A glutamate sits on a short helix of the sulfur carrier protein ThiS, beside a stretch of strands and loops rich in leucine and isoleucine. This surface is the target of a 124-residue nanobody.

Target sequence: MIKVNGREMEWEGGMTVDALLKKCNFTFPLIIVKVNDTLVPKEDYTSYVIRDNDDVKVIHLTSGG

Starting nanobody: QVQLVESGGGLVQTGDSLRLSCAASGRTFSIALMGWFRQAPGKERELVAAIWIRSGTPYYADFAKGRFTISRDNAKNMLYLRMSSLKPEDTAVYYCAAIDKNSTGTSIEDLLYWGQGTQVTVSS

Predicted starting complex, target first:
Amino acid sequence: MIKVNGREMEWEGGMTVDALLKKCNFTFPLIIVKVNDTLVPKEDYTSYVIRDNDDVKVIHLTSGG
Amino acid sequence: QVQLVESGGGLVQTGDSLRLSCAASGRTFSIALMGWFRQAPGKERELVAAIWIRSGTPYYADFAKGRFTISRDNAKNMLYLRMSSLKPEDTAVYYCAAIDKNSTGTSIEDLLYWGQGTQVTVSS
């Protein structure tokens, strides 16, 4: 299992940050992705592989009132 | 530790252009994203533009599109914001901000390193 913004989902071996964002339908234009308190830059979304039990946080820089 | 120092603010007239600069120093190797925020009196701080440092991929808030250009010079550790067609509504303190790969905060204010800000005032 992994967490994405506190919600549990099944871990899939070989799933990248890019694949996770698509699966969860994160389509906002500017987001920050942290995996276990480490920022994954946008340039690394397609190469960073999520591990089992990872804690993923997606933060919207443009979210706001 | 990252230090950010803005410059280039001032008093200008409606329709003018202005270029803001931000010098980054300290442990700049791990900076992943830089940007400009602004805060007008009585309003919340808002994102103006951001740029992914390695790729140079920019993002602009809707109000900035077509009028503002963000850029960076990685060799000099500089971030720029060129503002054109300035309006009185653009009057604000402009802050340079940076996110490094090891930032531990969960709120925007805690997640970013911040400069001290530079005042931009656009008279009618």

Every structure and binding effect here is a computer prediction, not a measurement. Residues are numbered sequentially along each chain rather than by an antibody scheme. Substitutions are always in the binder, and each step is compared with the best design so far.

## Step 1: Ile53 and Lys101

Should I prioritize I53V+K101A? In CDR2, Ile53 grazes the target's Glu43. In CDR3, Lys101 rests on the target's Pro41 and shares a backbone hydrogen bond with its Leu39.

No particular reason; predicted binding is about the same, and the starting design stays. Val53 still grazes Glu43, while Ala101 only brushes Leu39. The lysine's contacts appear dispensable here.

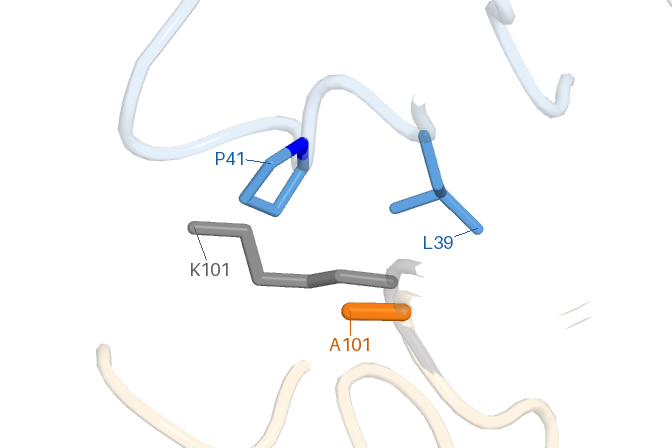
K101A beside the target's Leu39 and Pro41, with the old side chain gray, the new one orange and target residues blue. Here and below, any dashes link polar atoms that lie close in one sampled model; the text goes by what most predictions agree on, which may be fewer bonds.

## Step 2: Arg54

Is it true that R54K would leave binding unaffected? Arg54 in CDR2 forms a salt bridge with the target's Asp44, leans on its Glu43 and hydrogen-bonds to that glutamate through the backbone.

No, binding is predicted to drop. Lys54 still leans on Glu43 but loses both polar links. Charge alone seems insufficient, perhaps because arginine's longer, forked side chain reaches the aspartate better.

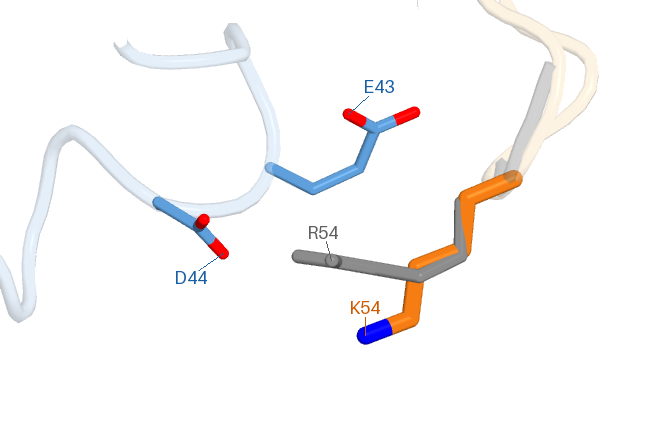
R54K with the target's Glu43 and Asp44.

## Step 3: Tyr59 and Ile99

What verdict describes the effect of Y59D+I99R? Tyr59 in CDR2 lies against the target's Pro29, Leu30 and Thr62, and Ile99 in CDR3 against its Ile32, Leu39 and Leu61.

Decline, and a large predicted one, with no reliable bound arrangement emerging. Both substitutions put charges against mostly nonpolar surface, a likely cost, though their shares cannot be separated.

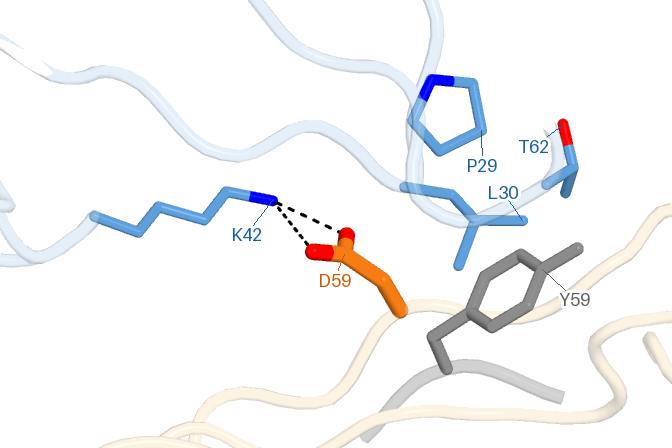
Y59D with the target's Pro29, Leu30, Lys42 and Thr62.

## Step 4: Ala32, Lys101 and Thr106

Should I prioritize A32Y+K101W+T106K? Ala32 in CDR1 skims the target's Leu39 and Pro41, where Lys101 also sits, and Thr106 in CDR3 skims its Ile59.

No, deprioritize it; predicted binding falls. Both new rings meet Leu39 and Pro41, and Tyr32 also reaches the target's Ile32 and Lys42 backbone. Lys106 stays peripheral. However, the binder's Trp52 loses Ile32 and Pro41, and Arg54 its backbone hydrogen bond, suggesting that the added bulk crowds CDR2.

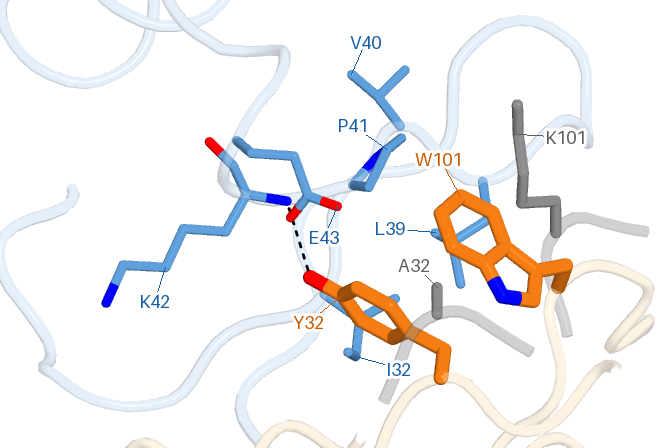
A32Y and K101W near the target's Ile32, Leu39, Pro41 and Lys42.

## Step 5: Ser55, Lys101 and Leu111

Is it true that S55N+K101R+L111I would leave binding unaffected? Ser55 in CDR2 hydrogen-bonds to the target's Glu43 through backbone and side chain. Lys101 meets the target's Leu39 and Pro41, and Leu111 in CDR3 its Lys34 and Ile59.

No, modelled binding drops. Asn55 touches Glu43 without hydrogen bonding, Arg101 keeps only the Leu39 backbone bond, and Ile111 keeps only Ile59. The binder's Arg54 trades its backbone bond to Glu43 for a salt bridge. Losing the serine's bonds is a plausible cause, though not isolated.

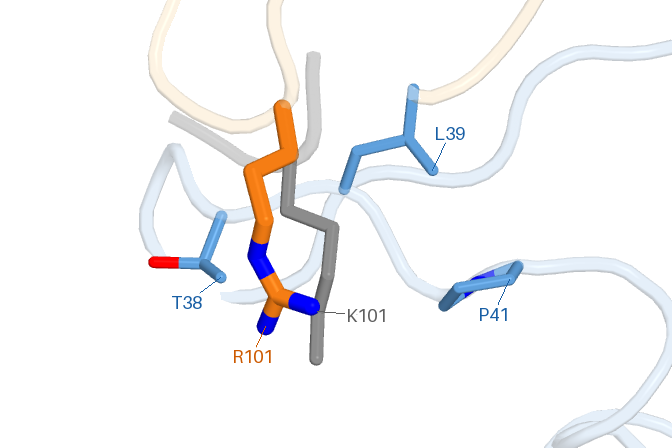
K101R with the target's Thr38, Leu39 and Pro41.

## Step 6: Ser55 and Leu111

What follows from S55H+L111V? These replace the serine bonded to the target's Glu43 and the leucine lying on its Lys34 and Ile59.

Decline, predicted to be steep, and the binder finds no dependable placement. Histidine may be too large for the serine's close approach to Glu43, but the shorter valine could contribute too.

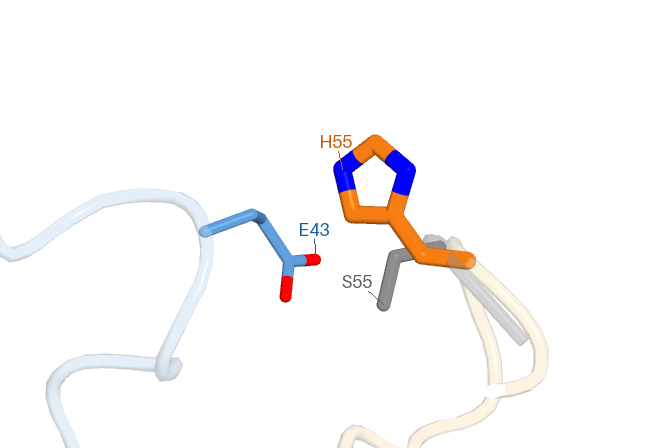
S55H beside the target's Glu43.

## Step 7: Ala32

Should I prioritize A32V? The binder's Ala32 makes only glancing contact with the target's Leu39 and Pro41.

No particular reason; computed binding hardly changes, so it is not kept. Val32 sits more fully against both residues. There seems to be room for a modest side chain, but little reward for it.

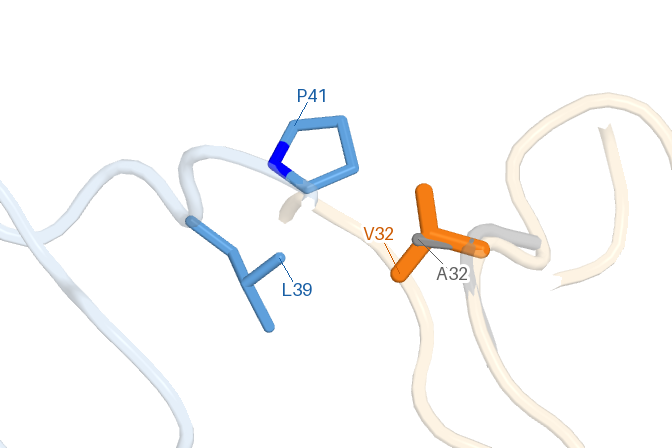
A32V with the target's Leu39 and Pro41.

## Step 8: Ile99

Is it true that I99Y would leave binding unaffected? The binder's Ile99 nestles among the target's Ile32, Leu39 and Leu61.

No, binding is expected to drop. Tyr99 keeps Ile32 and Leu39 but not Leu61. The binder's Trp52 loses Ile32, and Arg54 and Ser55 lose their backbone bonds to Glu43. The larger ring probably shifts the binder enough to disturb CDR2.

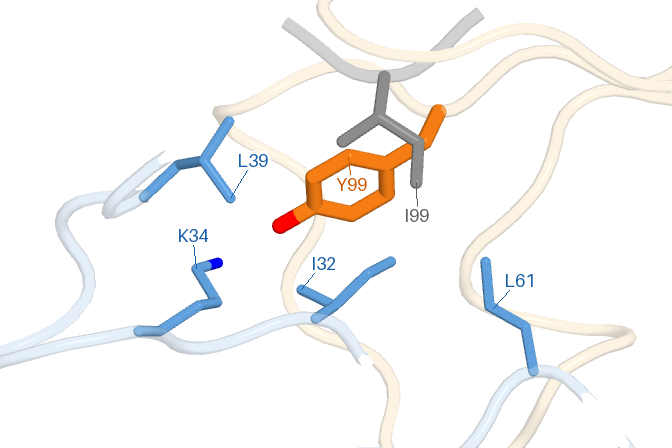
I99Y among the target's Ile32, Lys34, Leu39 and Leu61.

## Step 9: Lys101 and Leu111

What verdict describes the effect of K101I+L111D? Lys101 meets the target's Leu39 and Pro41, and Leu111 its Lys34 and Ile59.

None, as far as the prediction shows, so the starting design remains. Ile101 retains the backbone bond and lies against Leu39 and Pro41. Asp111 gives up Ile59 but forms a salt bridge with Lys34. Gains and losses may simply balance.

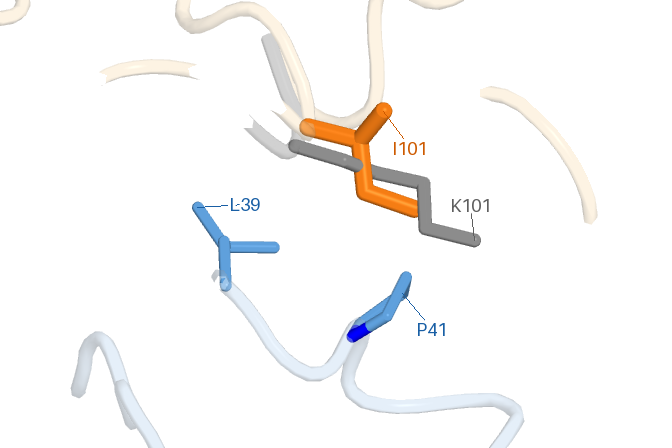
K101I with the target's Leu39 and Pro41.

## Step 10: Trp52 and Lys101

Should I prioritize W52D+K101Y? Trp52 in CDR2 spans the target's Leu30, Ile32, Pro41 and Lys42, while Lys101 meets its Leu39 and Pro41.

No, deprioritize it; predicted binding falls sharply and no convincing complex forms. A small, charged aspartate cannot cover the nonpolar surface that tryptophan does. That is the likelier cause, although Tyr101 is not tested separately.

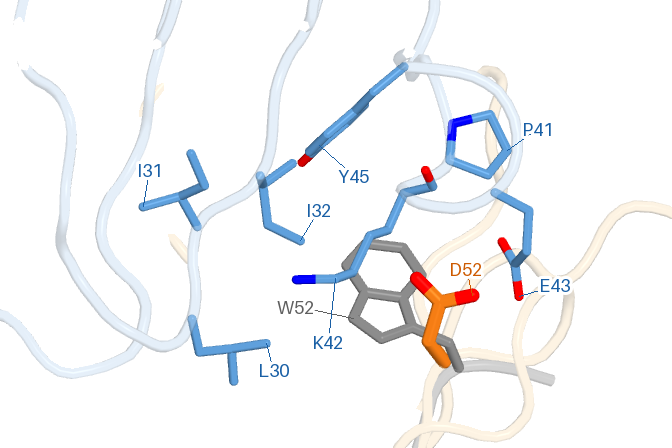
W52D laid onto the earlier design's pose, near the target's Leu30, Ile32, Pro41 and Lys42.

## Step 11: Ile53, Ser55 and Gly105

Is it true that I53N+S55H+G105Y would leave binding unaffected? Ile53 grazes the target's Glu43, Ser55 hydrogen-bonds to it, and the backbone of Gly105 in CDR3 bonds to the target's Lys34.

No, a large drop is predicted. Tyr105 preserves the backbone bond, but Asn53 has no lasting contact, and His55 rests on Lys42 and Glu43 without hydrogen bonds. The binder's Trp52 loses Leu30, and Arg54 its backbone bond. Suspicion again falls on histidine, without proof.

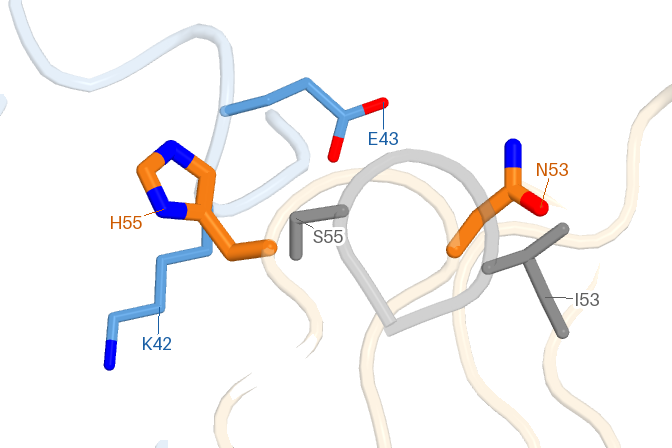
S55H and I53N near the target's Lys42 and Glu43.

## Step 12: Ser55, Tyr59 and Ile108

What follows from S55T+Y59L+I108F? Ser55 bonds to the target's Glu43, Tyr59 covers its Pro29, Leu30 and Thr62, and Ile108 in CDR3 touches its Leu61.

Decline, according to the model. Thr55 makes no hydrogen bond despite its hydroxyl, Leu59 reaches only Leu30, and Phe108 moves to Thr62 and Ser63. The binder's Leu33 and Leu47 pick up Leu61, but this apparently cannot offset the looser CDR2 contacts.

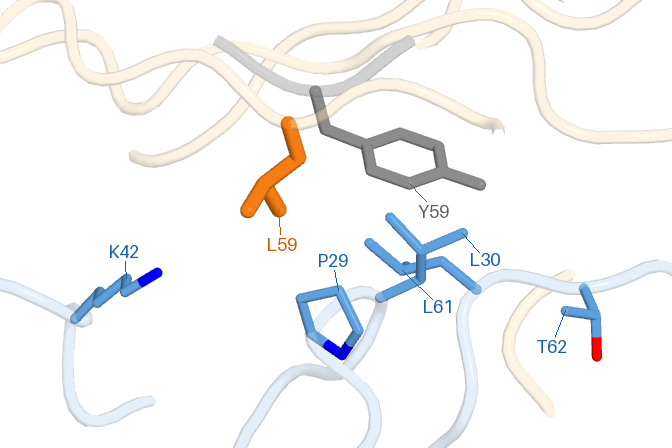
Y59L with the target's Pro29, Leu30, Lys42, Leu61 and Thr62.

## Step 13: Ala50 and Ser103

Should I prioritize A50W+S103G? Ala50 in CDR2 brushes the target's Leu30, and the backbone of Ser103 in CDR3 bonds to its Lys34.

No, deprioritize it; computed binding falls a long way. Gly103 keeps the bond and Trp50 reaches Leu61, but the binder's Trp52 loses Leu30 and Ile32, and Tyr59 loses Thr62. The new ring may displace these neighbors, and glycine may also loosen CDR3.

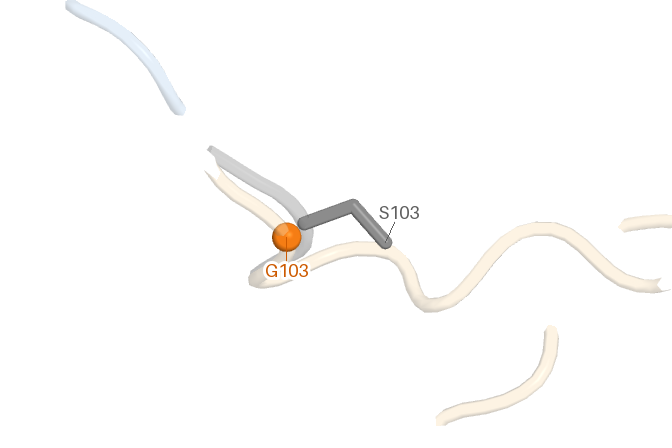
S103G, with no target residue close enough to be drawn.

## Step 14: Leu112

Is it true that L112F would leave binding unaffected? Leu112, late in CDR3, has no persistent contact with the target.

No, binding is predicted to rise, and this becomes the best design so far. Phe112 reaches the target's Leu61, as does the binder's framework residue Leu47. The ring probably bridges a gap that leucine leaves, enclosing more nonpolar surface.

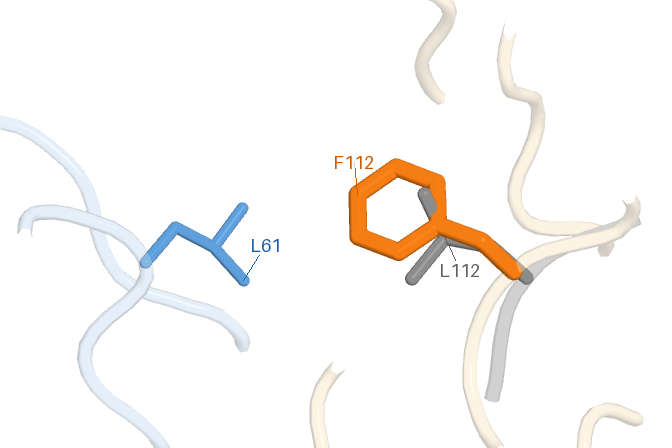
L112F beside the target's Leu61.

## Step 15: Trp52

What verdict describes the effect of W52Q? The binder's Trp52 covers the target's Leu30, Ile32, Pro41 and Lys42.

Decline, predicted to be severe. Gln52 merely skims Lys42 and Glu43, and the binder's Arg54 loses its backbone bond. This lone substitution shows the tryptophan's importance, probably as a broad nonpolar cover that glutamine cannot supply.

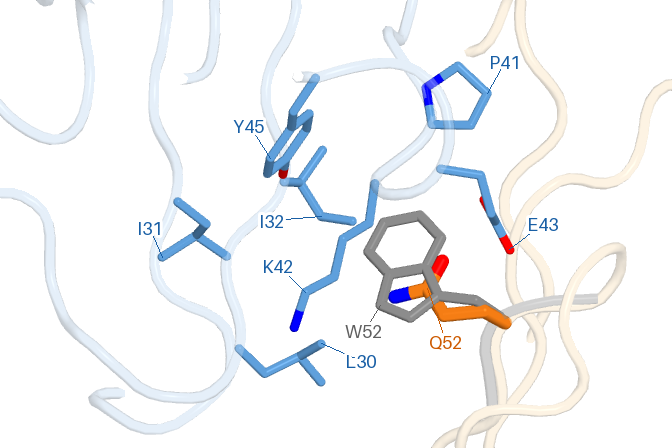
W52Q near the target's Leu30, Ile32, Pro41, Lys42 and Glu43.

## Step 16: Phe112

Should I prioritize F112Y? The binder's Phe112 rests against the target's Leu61.

No, deprioritize it; modelled binding falls, so phenylalanine stays. Tyr112 still touches Leu61, a contact that the binder's Ile99 gains and Leu47 loses. The added hydroxyl may suit these nonpolar surroundings poorly.

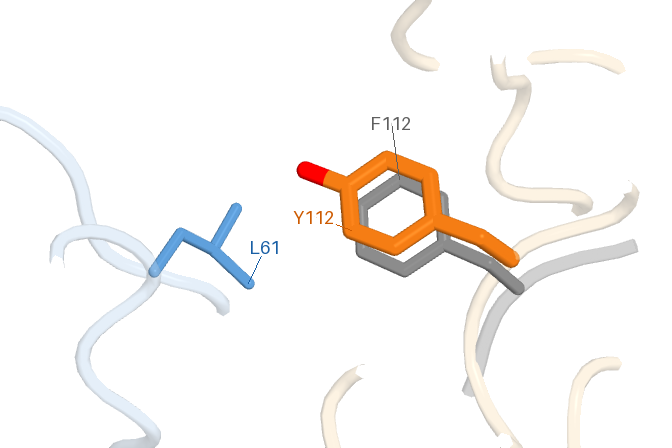
F112Y beside the target's Leu61.

## Step 17: Asp100 and Asn102

Is it true that D100S+N102R would leave binding unaffected? In CDR3, Asp100 grazes the target's Leu39, and Asn102 makes no steady contact.

No, predicted binding rises, and both substitutions are carried forward. Ser100 still grazes Leu39, and Arg102 just reaches Asp37. Elsewhere in the binder, Trp52 exchanges Leu30 for Leu39, Tyr59 leaves Pro29 and bonds to the Ile31 backbone, and Arg54 swaps its backbone bond to Glu43 for a salt bridge. A more positive loop may suit the acidic Asp37, but neither substitution can be credited alone.

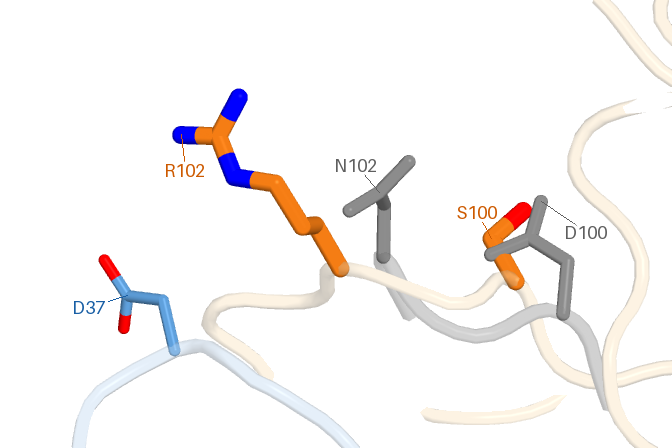
N102R and D100S near the target's Asp37.

## Step 18: Trp52 and Tyr59

What follows from W52L+Y59M? Trp52 now covers the target's Ile32, Leu39, Pro41 and Lys42. Tyr59 touches its Leu30, Lys42 and Leu61 and bonds to its Ile31 backbone.

Decline, by prediction. Leu52 only skims Pro41, Lys42 and Glu43, Met59 retains just Leu30, and the binder's Ser55 loses its backbone bond to Glu43. Being hydrophobic seems insufficient without the breadth of the rings or the tyrosine's hydroxyl.

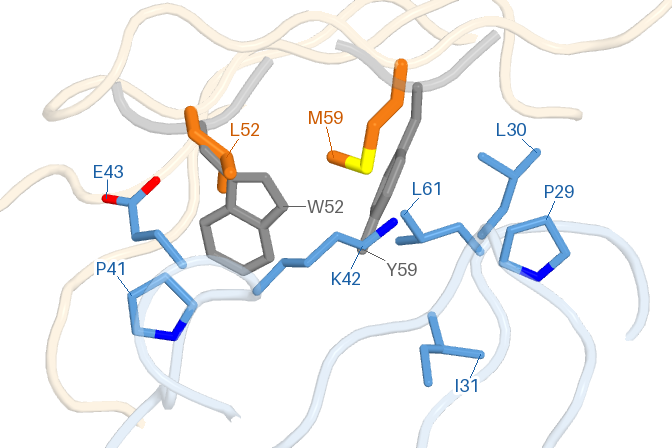
W52L and Y59M near the target's Leu30, Ile31, Pro41, Lys42 and Leu61.

## Step 19: Ser100, Ser103 and Ser107

Should I prioritize S100L+S103V+S107T? In CDR3, Ser100 brushes the target's Leu39, the Ser103 backbone bonds to its Lys34 and Asp37, and Ser107 has no regular contact.

Yes, prioritize it; predicted binding rises, and all three are kept. Val103 holds the Asp37 bond and lies against Lys34, while Leu100 and Thr107 add no direct contact. The binder's Thr104 gains a backbone bond to Lys34, Arg102 settles against Asp37 and Thr106 reaches Lys57, although Leu111 leaves Lys34. The loop may sit more snugly, but the credit cannot be divided.

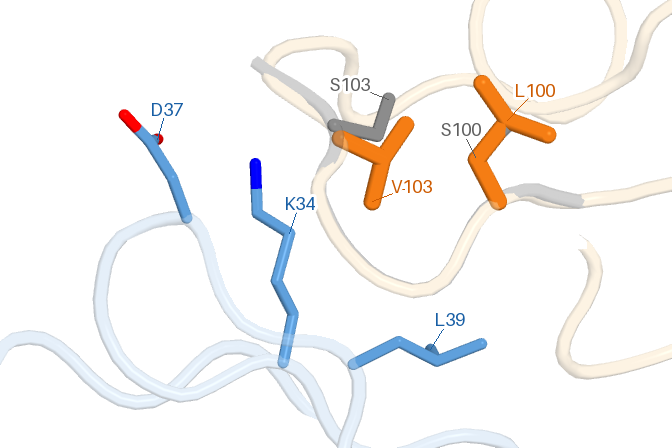
S103V and S100L with the target's Lys34, Asp37 and Leu39.

## What ThiS asks of a binder

The best design overall comes from step 19. It differs from the start by D100L+N102R+S103V+S107T+L112F, all in CDR3, and is predicted to bind far better, with a confidently modelled interface.

Final nanobody: QVQLVESGGGLVQTGDSLRLSCAASGRTFSIALMGWFRQAPGKERELVAAIWIRSGTPYYADFAKGRFTISRDNAKNMLYLRMSSLKPEDTAVYYCAAILKRVTGTTIEDLFYWGQGTQVTVSS

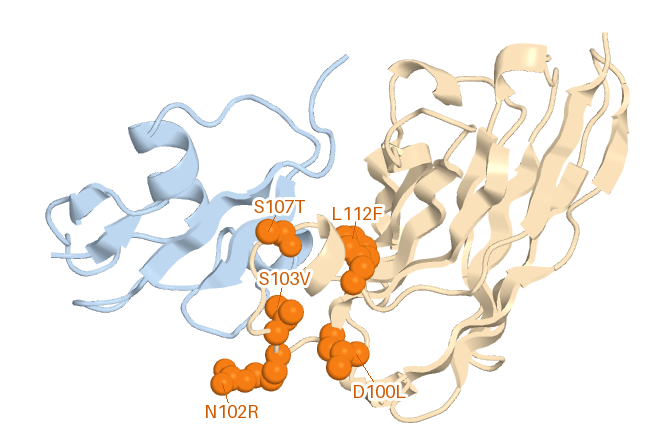
The final complex, with the target pale blue, the binder pale orange and side chains that differ from the start as orange spheres.

The predictions favor keeping the CDR2 contacts intact. Trp52 supplies a broad ring over the target's Ile32, Leu39, Pro41 and Lys42, and Arg54 pairs with its Glu43 and Asp44. A small serine at binder position 55 and a hydrogen-bonding tyrosine at 59 also look preferred, although both are replaced only in combinations.

In CDR3, they favor a compact hydrophobic residue at 99 and phenylalanine at 112, which joins the binder's Leu47 and Ile108 around the target's Leu61. Binder residues 101 to 105 offer backbone hydrogen bonds to the target's Lys34, Asp37 and Leu39, with Arg102 and Val103 adding side-chain contact. Positions 32, 101 and 111 tolerate some variation.

The predictions disfavor charges on the nonpolar patch, smaller residues at 52, lysine at 54 and tyrosine at 99 or 112. Large rings at 32 or 50 also look risky, since the contacts they add come with losses for Trp52.